# Tuning a nanobody against a DUF5678 domain protein

The target, a DUF5678 domain-containing protein from the Patescibacteria group: MKPIDLSKILLPYEDKWVALSEDNKKVLGVGDTLEQARKQAEKTKKRFLFIKVPPFDVSYVPSTR

The starting nanobody: QLQLQESGPGLVKPSETLSLTCTVSGGSISSSGTTWGWIRQPPGKGLEWIGHIYNGEYTLYNPSLENRVTISVDTSKNQFSLKLSSVTAADTAVYYCARERYDLRRGYEIDYRGQGTLVTVSS

Predicted starting complex, target first:
Amino acid sequence: MKPIDLSKILLPYEDKWVALSEDNKKVLGVGDTLEQARKQAEKTKKRFLFIKVPPFDVSYVPSTR
Amino acid sequence: QLQLQESGPGLVKPSETLSLTCTVSGGSISSSGTTWGWIRQPPGKGLEWIGHIYNGEYTLYNPSLENRVTISVDTSKNQFSLKLSSVTAADTAVYYCARERYDLRRGYEIDYRGQGTLVTVSS
């Protein structure tokens, strides 16, 4: 079976931290920082995970180390 | 030592599907918390992030590619792949596979990258 495609769910949140529900179907929190997303998601009392959505522009590439 | 190697056709006709495979050696593609991705560089332009697969479970794709991207994993071969449908000349680029690292302060980083393979889209 295919992985879960989060692209459509996360499209509005370019370059943001997002807290997603345990099944990854719902956005529970969003912020410029992880802490902002956490504060929103904690109010729901649901289980969640954090994702940083990268910037999507054509000049973006993750930095190399 | 981890190494990544791109493979696949160097020439693809317009409207067809570009298909590339990345073979990983010196480490397991199934390592927990790992992110495997594709980037490309069109001639004379900057690098463009195509998409990635996290932990074999979740995909995220660059929306500028208009839902044409599929990334998948074959753990039995220690490989992951890219399919880009309905290609045009604008998809001509050097394609790199990469292992991305998730840094809570800086976002995604690339810690290992293949040497790249040129794919030309030409009629």
């Amino acid at each position: 079976m295919k992985p879960i495609d989060l692209s459509k769910i996360l499209l509005p949140y370019e370059d943001k931290w997002v807290a997603l529900s345990e099944d990854n179907k719902k956005v529970l929190g969003v912020g410029d920082t992880l802490e902002q997303a956490r504060k929103q998601a904690e109010k729901t009392k649901k289980r969640f995970l954090f994702i940083k959505v990268p910037p999507f522009d054509v000049s973006y590439v993750p930095s190399t180390r | 030592q981890l190494q990544l190697q791109e493979s696949g056709p160097g020439l693809v006709k317009p409207s067809e599907t570009l298909s590339l495979t990345c073979t990983v050696s010196g480490g397991s593609i199934s390592s927990s918390g790992t992110t495997w991705g594709w980037i490309r560089q069109p001639p004379g332009k900057g690098l463009e992030w195509i998409g990635h697969i996290y932990n074999g479970e979740y995909t995220l794709y660059n929306p500028s590619l208009e839902n044409r991207v599929t990334i998948s994993v074959d753990t039995s071969k220690n490989q992951f792949s890219l399919k880009l449908s309905s290609v045009t000349a604008a998809d001509t680029a050097v394609y790199y596979c990469a292992r991305e690292r998730y840094d809570l302060r800086r976002g995604y980083e690339i810690d290992y990258r293949g040497q790249g393979t040129l794919v030309t889209v030409s009629s």

Residues are numbered sequentially along each chain, without an antibody scheme. The nanobody's CDR2 loop ran along target residues Pro3 to Ser7, its framework covered parts of target Pro54 to Pro62, and CDR3 reached target Trp17, Lys52 and the tail ending at Arg65. All structures and changes in binding described here were computed rather than measured.

## 1. Gly56Val, Thr59Met, Tyr108Gln

Gly56Val, Thr59Met and Tyr108Gln left predicted binding about the same, so the starting design remained the current lead. In CDR2, Val56 reached target Met1, and Met59 preserved threonine's backbone hydrogen bonds. In CDR3, Gln108 gave up tyrosine's packing and its hydrogen bond to target Lys52. Binder Tyr54 bonded to that residue instead, so gains may have offset losses.

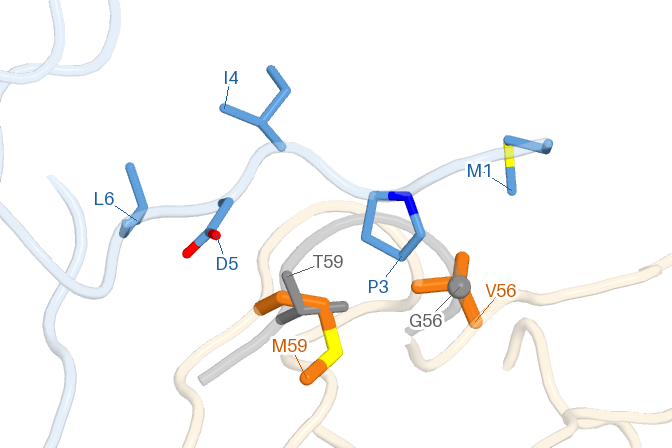
Thr59Met and Gly56Val near target Met1, Pro3 and Ile4, with old side chains gray, new ones orange and target residues blue. In every panel, a dashed line is a polar contact in that particular model; the text follows the consensus of the predictions, so the two can differ.

## 2. Ile53Val, Tyr58Trp, Gly107Tyr

Ile53Val, Tyr58Trp and Gly107Tyr were predicted to diminish binding. Ile53 had rested on target Pro3, Tyr58 on target Ile4 and Leu6, and Gly107 had grazed target Lys52. The variant could not be placed reliably, leaving crowding by the larger rings only a possibility.

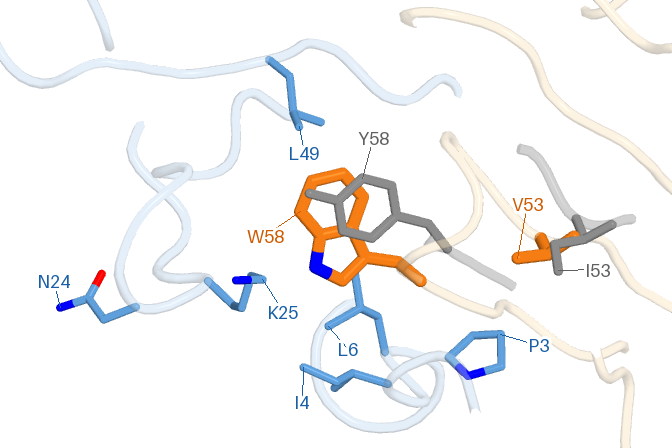
Tyr58Trp and Ile53Val near target Pro3, Ile4 and Leu6.

## 3. Tyr58Trp, Thr59Ser

Pairing Tyr58Trp with Thr59Ser made little difference to predicted binding, and neither was kept. Trp58 traded target Ile4 for Lys25 and Leu49. Ser59 lost its packing against target Pro3 but still bonded to Ile4 and Leu6, through backbone atoms that serine and threonine share.

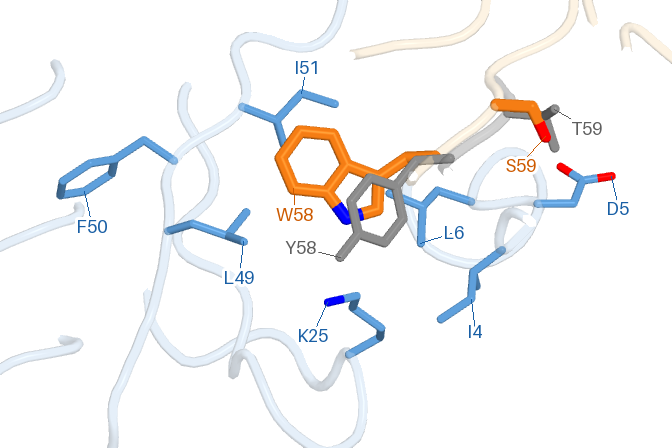
Tyr58Trp and Thr59Ser near target Leu6, Lys25 and Leu49.

## 4. Ile53Pro, Tyr61Phe

With Ile53Pro and Tyr61Phe in CDR2, the nanobody was predicted to bind more weakly. Ile53 had contacted target Pro3, and Tyr61 target Asp5 and Ser7. No dependable complex emerged, though proline, which restricts the backbone, may have distorted CDR2.

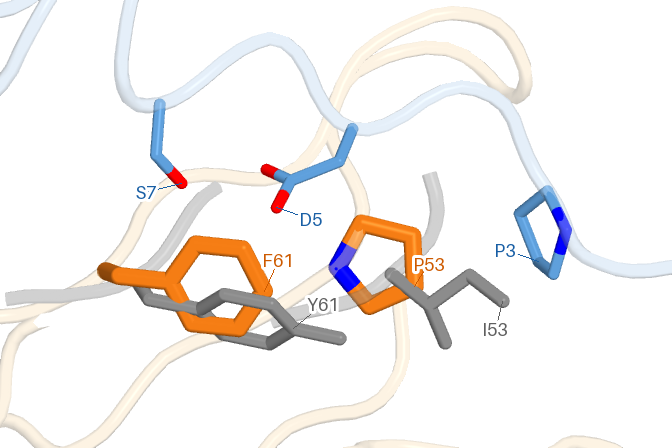
Tyr61Phe and Ile53Pro laid onto the earlier design's pose, near target Pro3, Asp5 and Ser7.

## 5. Tyr102Leu, Tyr108Phe

The CDR3 swaps Tyr102Leu and Tyr108Phe were predicted to boost binding, and this variant became the current lead. Leu102 stayed on target Trp17 but left Lys52. Phe108, lacking the hydroxyl that had bonded to the target's Lys52 backbone, shifted from target Lys52, Pro54 and Pro62 to Ile51. Less polar side chains may suit these hydrophobic partners, although neither swap was tested alone.

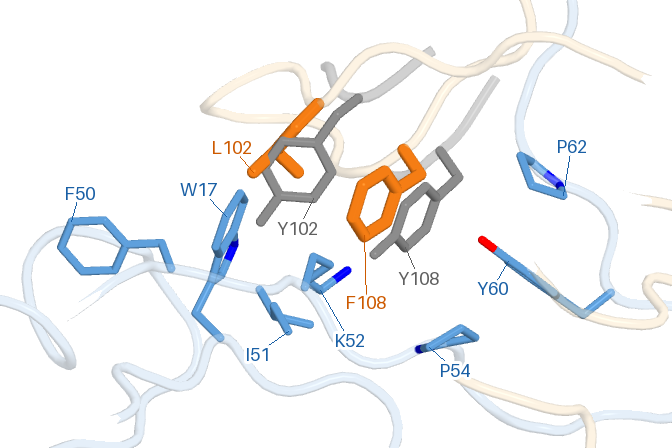
Tyr108Phe and Tyr102Leu near target Trp17, Ile51 and Lys52.

## 6. Thr35Tyr, Glu57Lys

Adding Thr35Tyr and Glu57Lys was predicted to diminish binding sharply. Thr35, in CDR1, had made no lasting target contact, while Glu57, in CDR2, had paired its backbone with that of target Ile4. Without a trustworthy structure, the cause remained unclear.

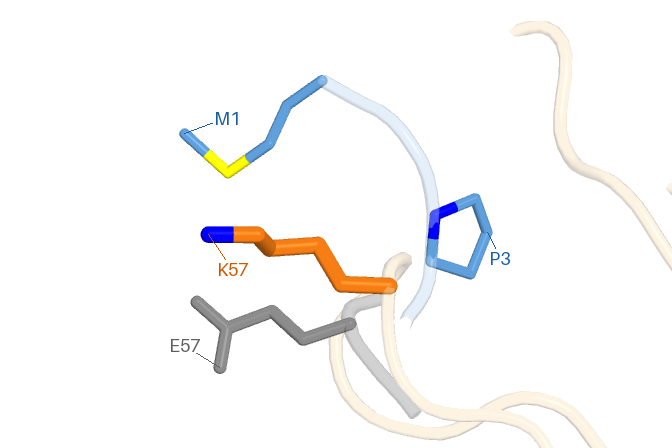
Glu57Lys laid onto the earlier design's pose, near target Met1 and Pro3.

## 7. Leu102Asp, Asp103Tyr

A variant carrying Leu102Asp and Asp103Tyr was predicted to bind far more weakly. Leu102 had leaned on target Trp17, which Asp103 only brushed. The new arrangement was uncertain, but a short, charged aspartate plausibly covers an aromatic ring poorly.

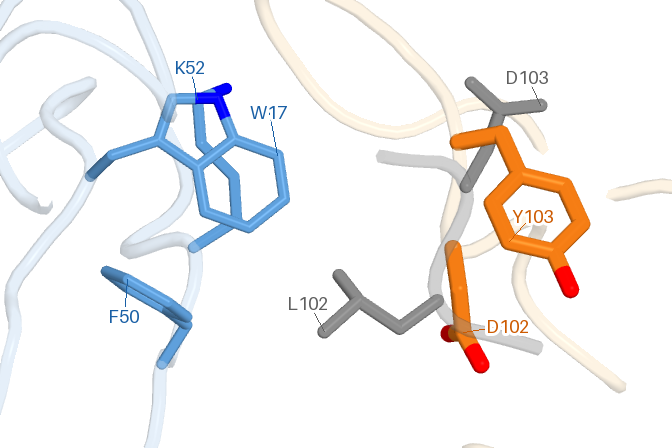
Leu102Asp and Asp103Tyr near target Trp17, Phe50 and Lys52.

## 8. Thr35Tyr, Glu57Lys, Arg101Gln

Together, Thr35Tyr, Glu57Lys and Arg101Gln were predicted to diminish binding greatly. Arg101, in CDR3, had no stable target partner, and removing its charge did not rescue the pair from variant 6. Again, no convincing complex formed.

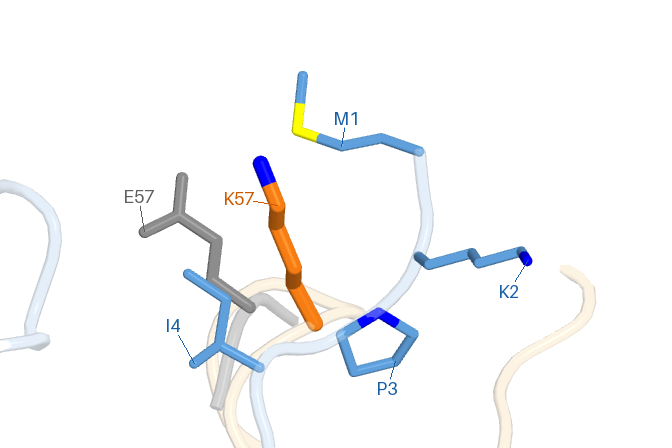
Glu57Lys laid onto the earlier design's pose, near target Met1 to Ile4.

## 9. Thr35Tyr, Gly56Leu, Glu57Lys

With Thr35Tyr, Gly56Leu and Glu57Lys, the nanobody was predicted to bind far more tightly, and all three entered the current lead. Lys57 kept the backbone bond to target Ile4 and now also packed against it, as lysine's long hydrocarbon stem allows. Binder Leu60 gained target Val53, Leu102 gained target Lys52, and Leu104 moved from target Leu34 to Trp17.

Only Gly56Leu separated this variant from variant 6, so it made the difference in this setting. Yet neither Leu56 nor Tyr35 consistently touched the target. Replacing a flexible glycine may have steadied CDR2.

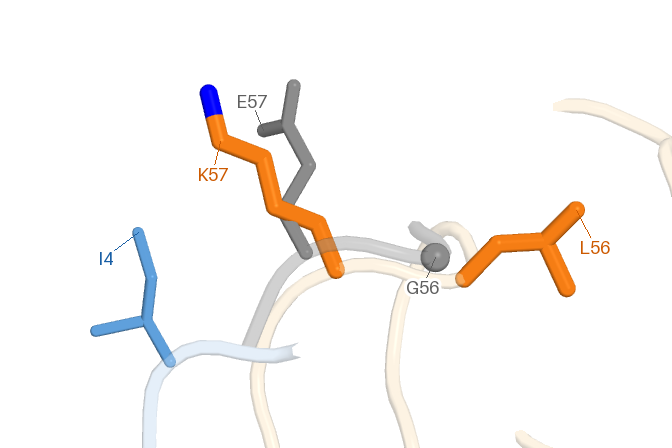
Glu57Lys and Gly56Leu shown with target Ile4.

## 10. Tyr58Leu, Leu102Glu, Leu104Met

Tyr58Leu, Leu102Glu and Leu104Met were predicted to diminish binding. Leu58 exchanged target Leu49 for Ile51. Glu102 retained target Trp17 and Lys52, but Met104 let go of Trp17. Framework Trp49 also lost its backbone bond to target Tyr60, and these losses perhaps outweighed new hydrogen bonds from binder Tyr35 and Tyr54.

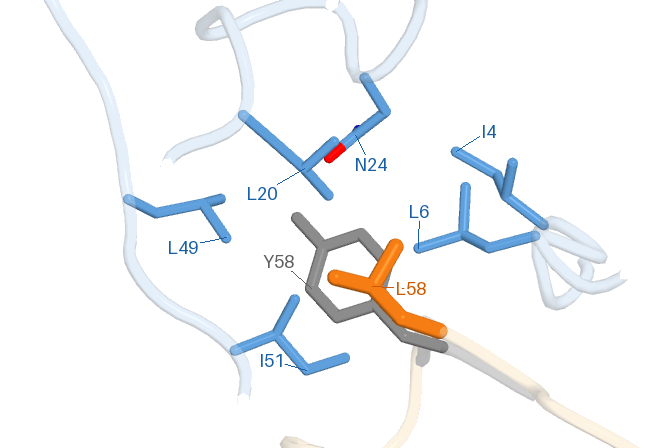
Tyr58Leu near target Ile4, Leu6, Leu49 and Ile51.

## 11. Tyr58Ala, Glu109Tyr

After Tyr58Ala and Glu109Tyr, the design was predicted to bind much more weakly. Tyr58 had covered target Ile4, Leu6 and Leu49, whereas Glu109 had only skimmed the target's tail. No reliable placement was found, but alanine is probably too small for that hydrophobic patch.

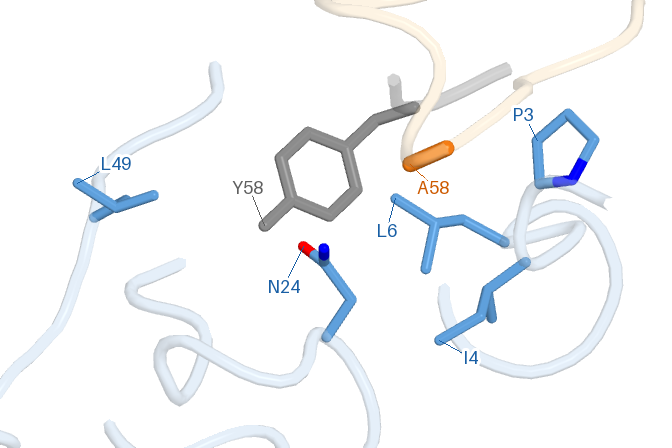
Tyr58Ala near target Ile4, Leu6 and Leu49.

## 12. Tyr54Gly, Tyr58Phe, Glu109Asp

Combining Tyr54Gly, Tyr58Phe and Glu109Asp was predicted to diminish binding steeply. Gly54 had no side chain to replace the ring on target Ile51, Phe58 lost target Leu49, and binder Leu60 slipped off target Val53 and Phe56. A new hydrogen bond from Asp109 to target Ser63 apparently could not repay the lost packing.

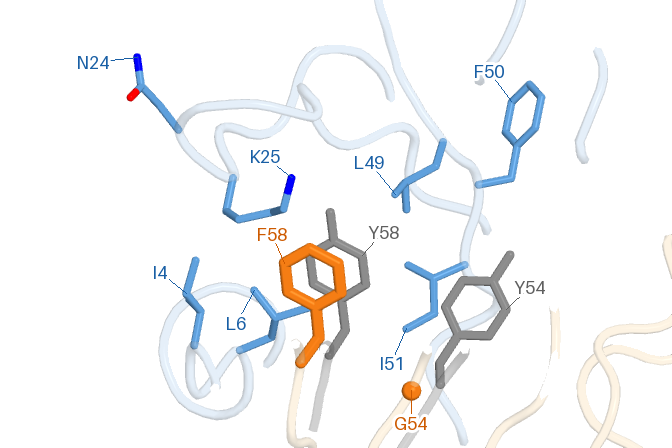
Tyr58Phe and Tyr54Gly near target Leu6, Leu49 and Ile51.

## 13. Lys57Glu, Leu102Tyr, Phe108Tyr

Restoring starting residues through Lys57Glu, Leu102Tyr and Phe108Tyr gave a variant predicted to bind far more weakly. Tyr102 kept leucine's partners. Phe108 by now lay on target Lys52, Pro54 and Pro62, and Tyr108 matched this while adding a hydrogen bond to Lys52. However, Glu57 stopped packing against target Ile4, and binder Leu60 again lost target Val53 and Phe56, suggesting that packing mattered more than the extra bond.

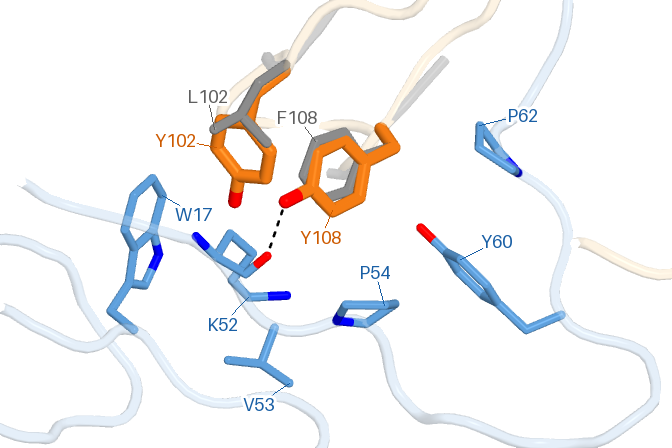
Phe108Tyr and Leu102Tyr near target Trp17, Lys52, Pro54 and Pro62.

## 14. Thr59Lys, Phe108Asp, Ile110His

Thr59Lys, Phe108Asp and Ile110His were predicted to diminish binding severely. Each original residue had rested on proline in the target: Thr59 on Pro3, Phe108 on Pro54 and Pro62, and Ile110 on Pro62. Charged or polar replacements may fit these nonpolar rings badly, though the modelled complex was too uncertain to tell.

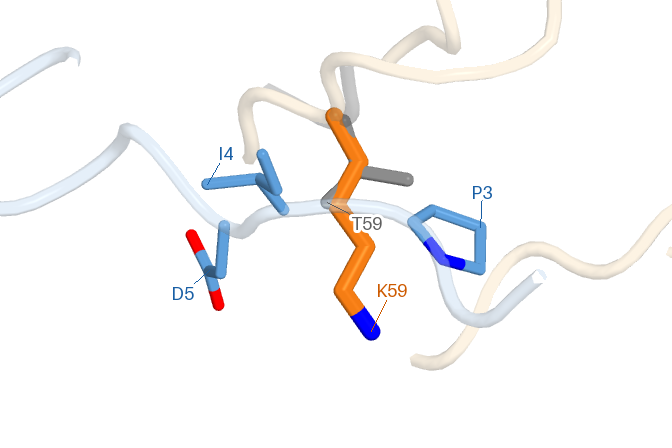
Thr59Lys near target Pro3, Ile4 and Asp5.

## 15. Tyr58Phe, Tyr61Arg, Leu102Phe

The variant with Tyr58Phe, Tyr61Arg and Leu102Phe was predicted to bind much more weakly. Even so, Phe58 added target Asn24, Arg61 formed a salt bridge with target Asp5, and Phe102 held target Trp17 and Lys52. Elsewhere, binder Ile39, Lys57 and Leu60 lost packing against target Val61, Ile4 and Val53, respectively. These contacts hardly explain so large a drop.

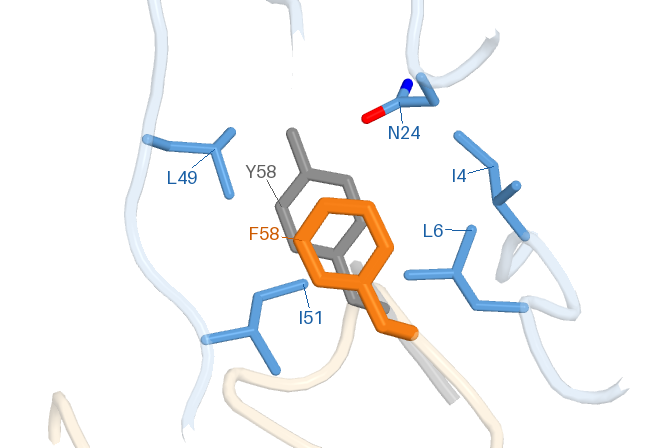
Tyr58Phe near target Ile4, Leu6, Asn24 and Leu49.

## 16. Tyr54Ile, Tyr58Asn, Leu60Ile

The CDR2 swaps Tyr54Ile, Tyr58Asn and Leu60Ile were predicted to diminish binding greatly. Both tyrosines had covered hydrophobic target residues, and Leu60 had bridged target Ser7 and Leu10 to Val53, Pro54 and Phe56. Polar asparagine and differently shaped isoleucines might have spoiled this fit, but no credible structure emerged.

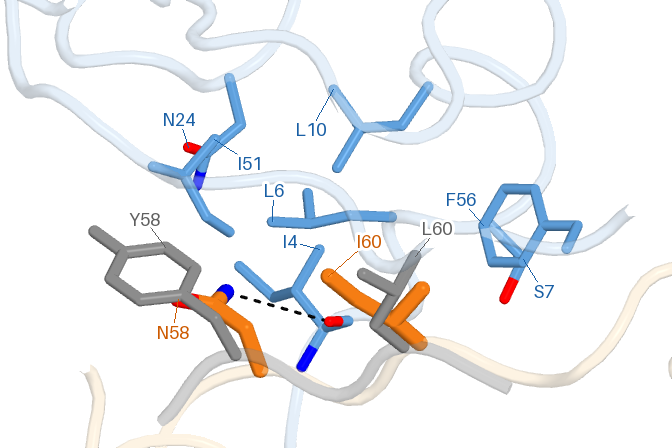
Leu60Ile and Tyr58Asn near target Leu6, Ser7, Leu10 and Phe56.

## The final design and what this target wants

Variant 9 was the best overall, carrying Thr35Tyr, Gly56Leu, Glu57Lys, Tyr102Leu and Tyr108Phe. It was predicted to bind far more tightly than the start, with an interface modelled at moderate confidence.

Its sequence: QLQLQESGPGLVKPSETLSLTCTVSGGSISSSGTYWGWIRQPPGKGLEWIGHIYNLKYTLYNPSLENRVTISVDTSKNQFSLKLSSVTAADTAVYYCARERLDLRRGFEIDYRGQGTLVTVSS

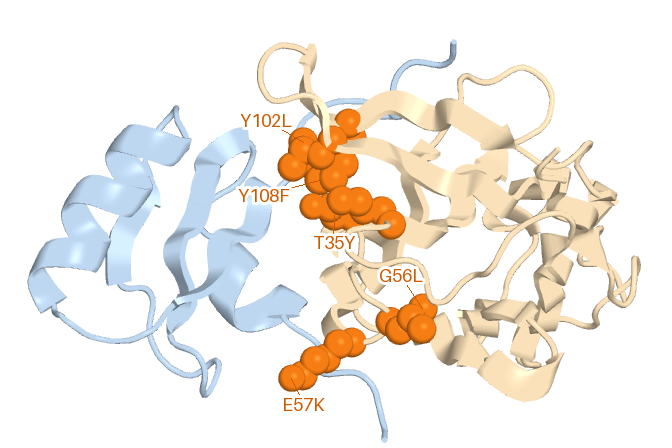
The final complex, with the target pale blue, the binder pale orange and side chains that differ from the start as orange spheres.

The predictions favored backbone pairing surrounded by hydrophobic packing. Binder positions 57 and 59 paired with target Ile4 and Leu6, framework Trp49 with target Tyr60, and positions 108 and 110 with the target's tail. In CDR2, the preferred set was Tyr54 on target Ile51, a large aromatic at 58 over target Leu6 and Leu49, and a bridging Leu60, with Lys57 favored only alongside Leu56. In CDR3, it was leucines at 102 and 104 against target Trp17, with nonpolar Phe108 and Ile110 around target Pro62.

Because swaps came in groups, the warnings are tentative. The predictions disfavored proline at binder position 53, glycine at 54, small residues at 58, and aspartate at 102 or 108. They also argued against trading packing for a new hydrogen bond or salt bridge.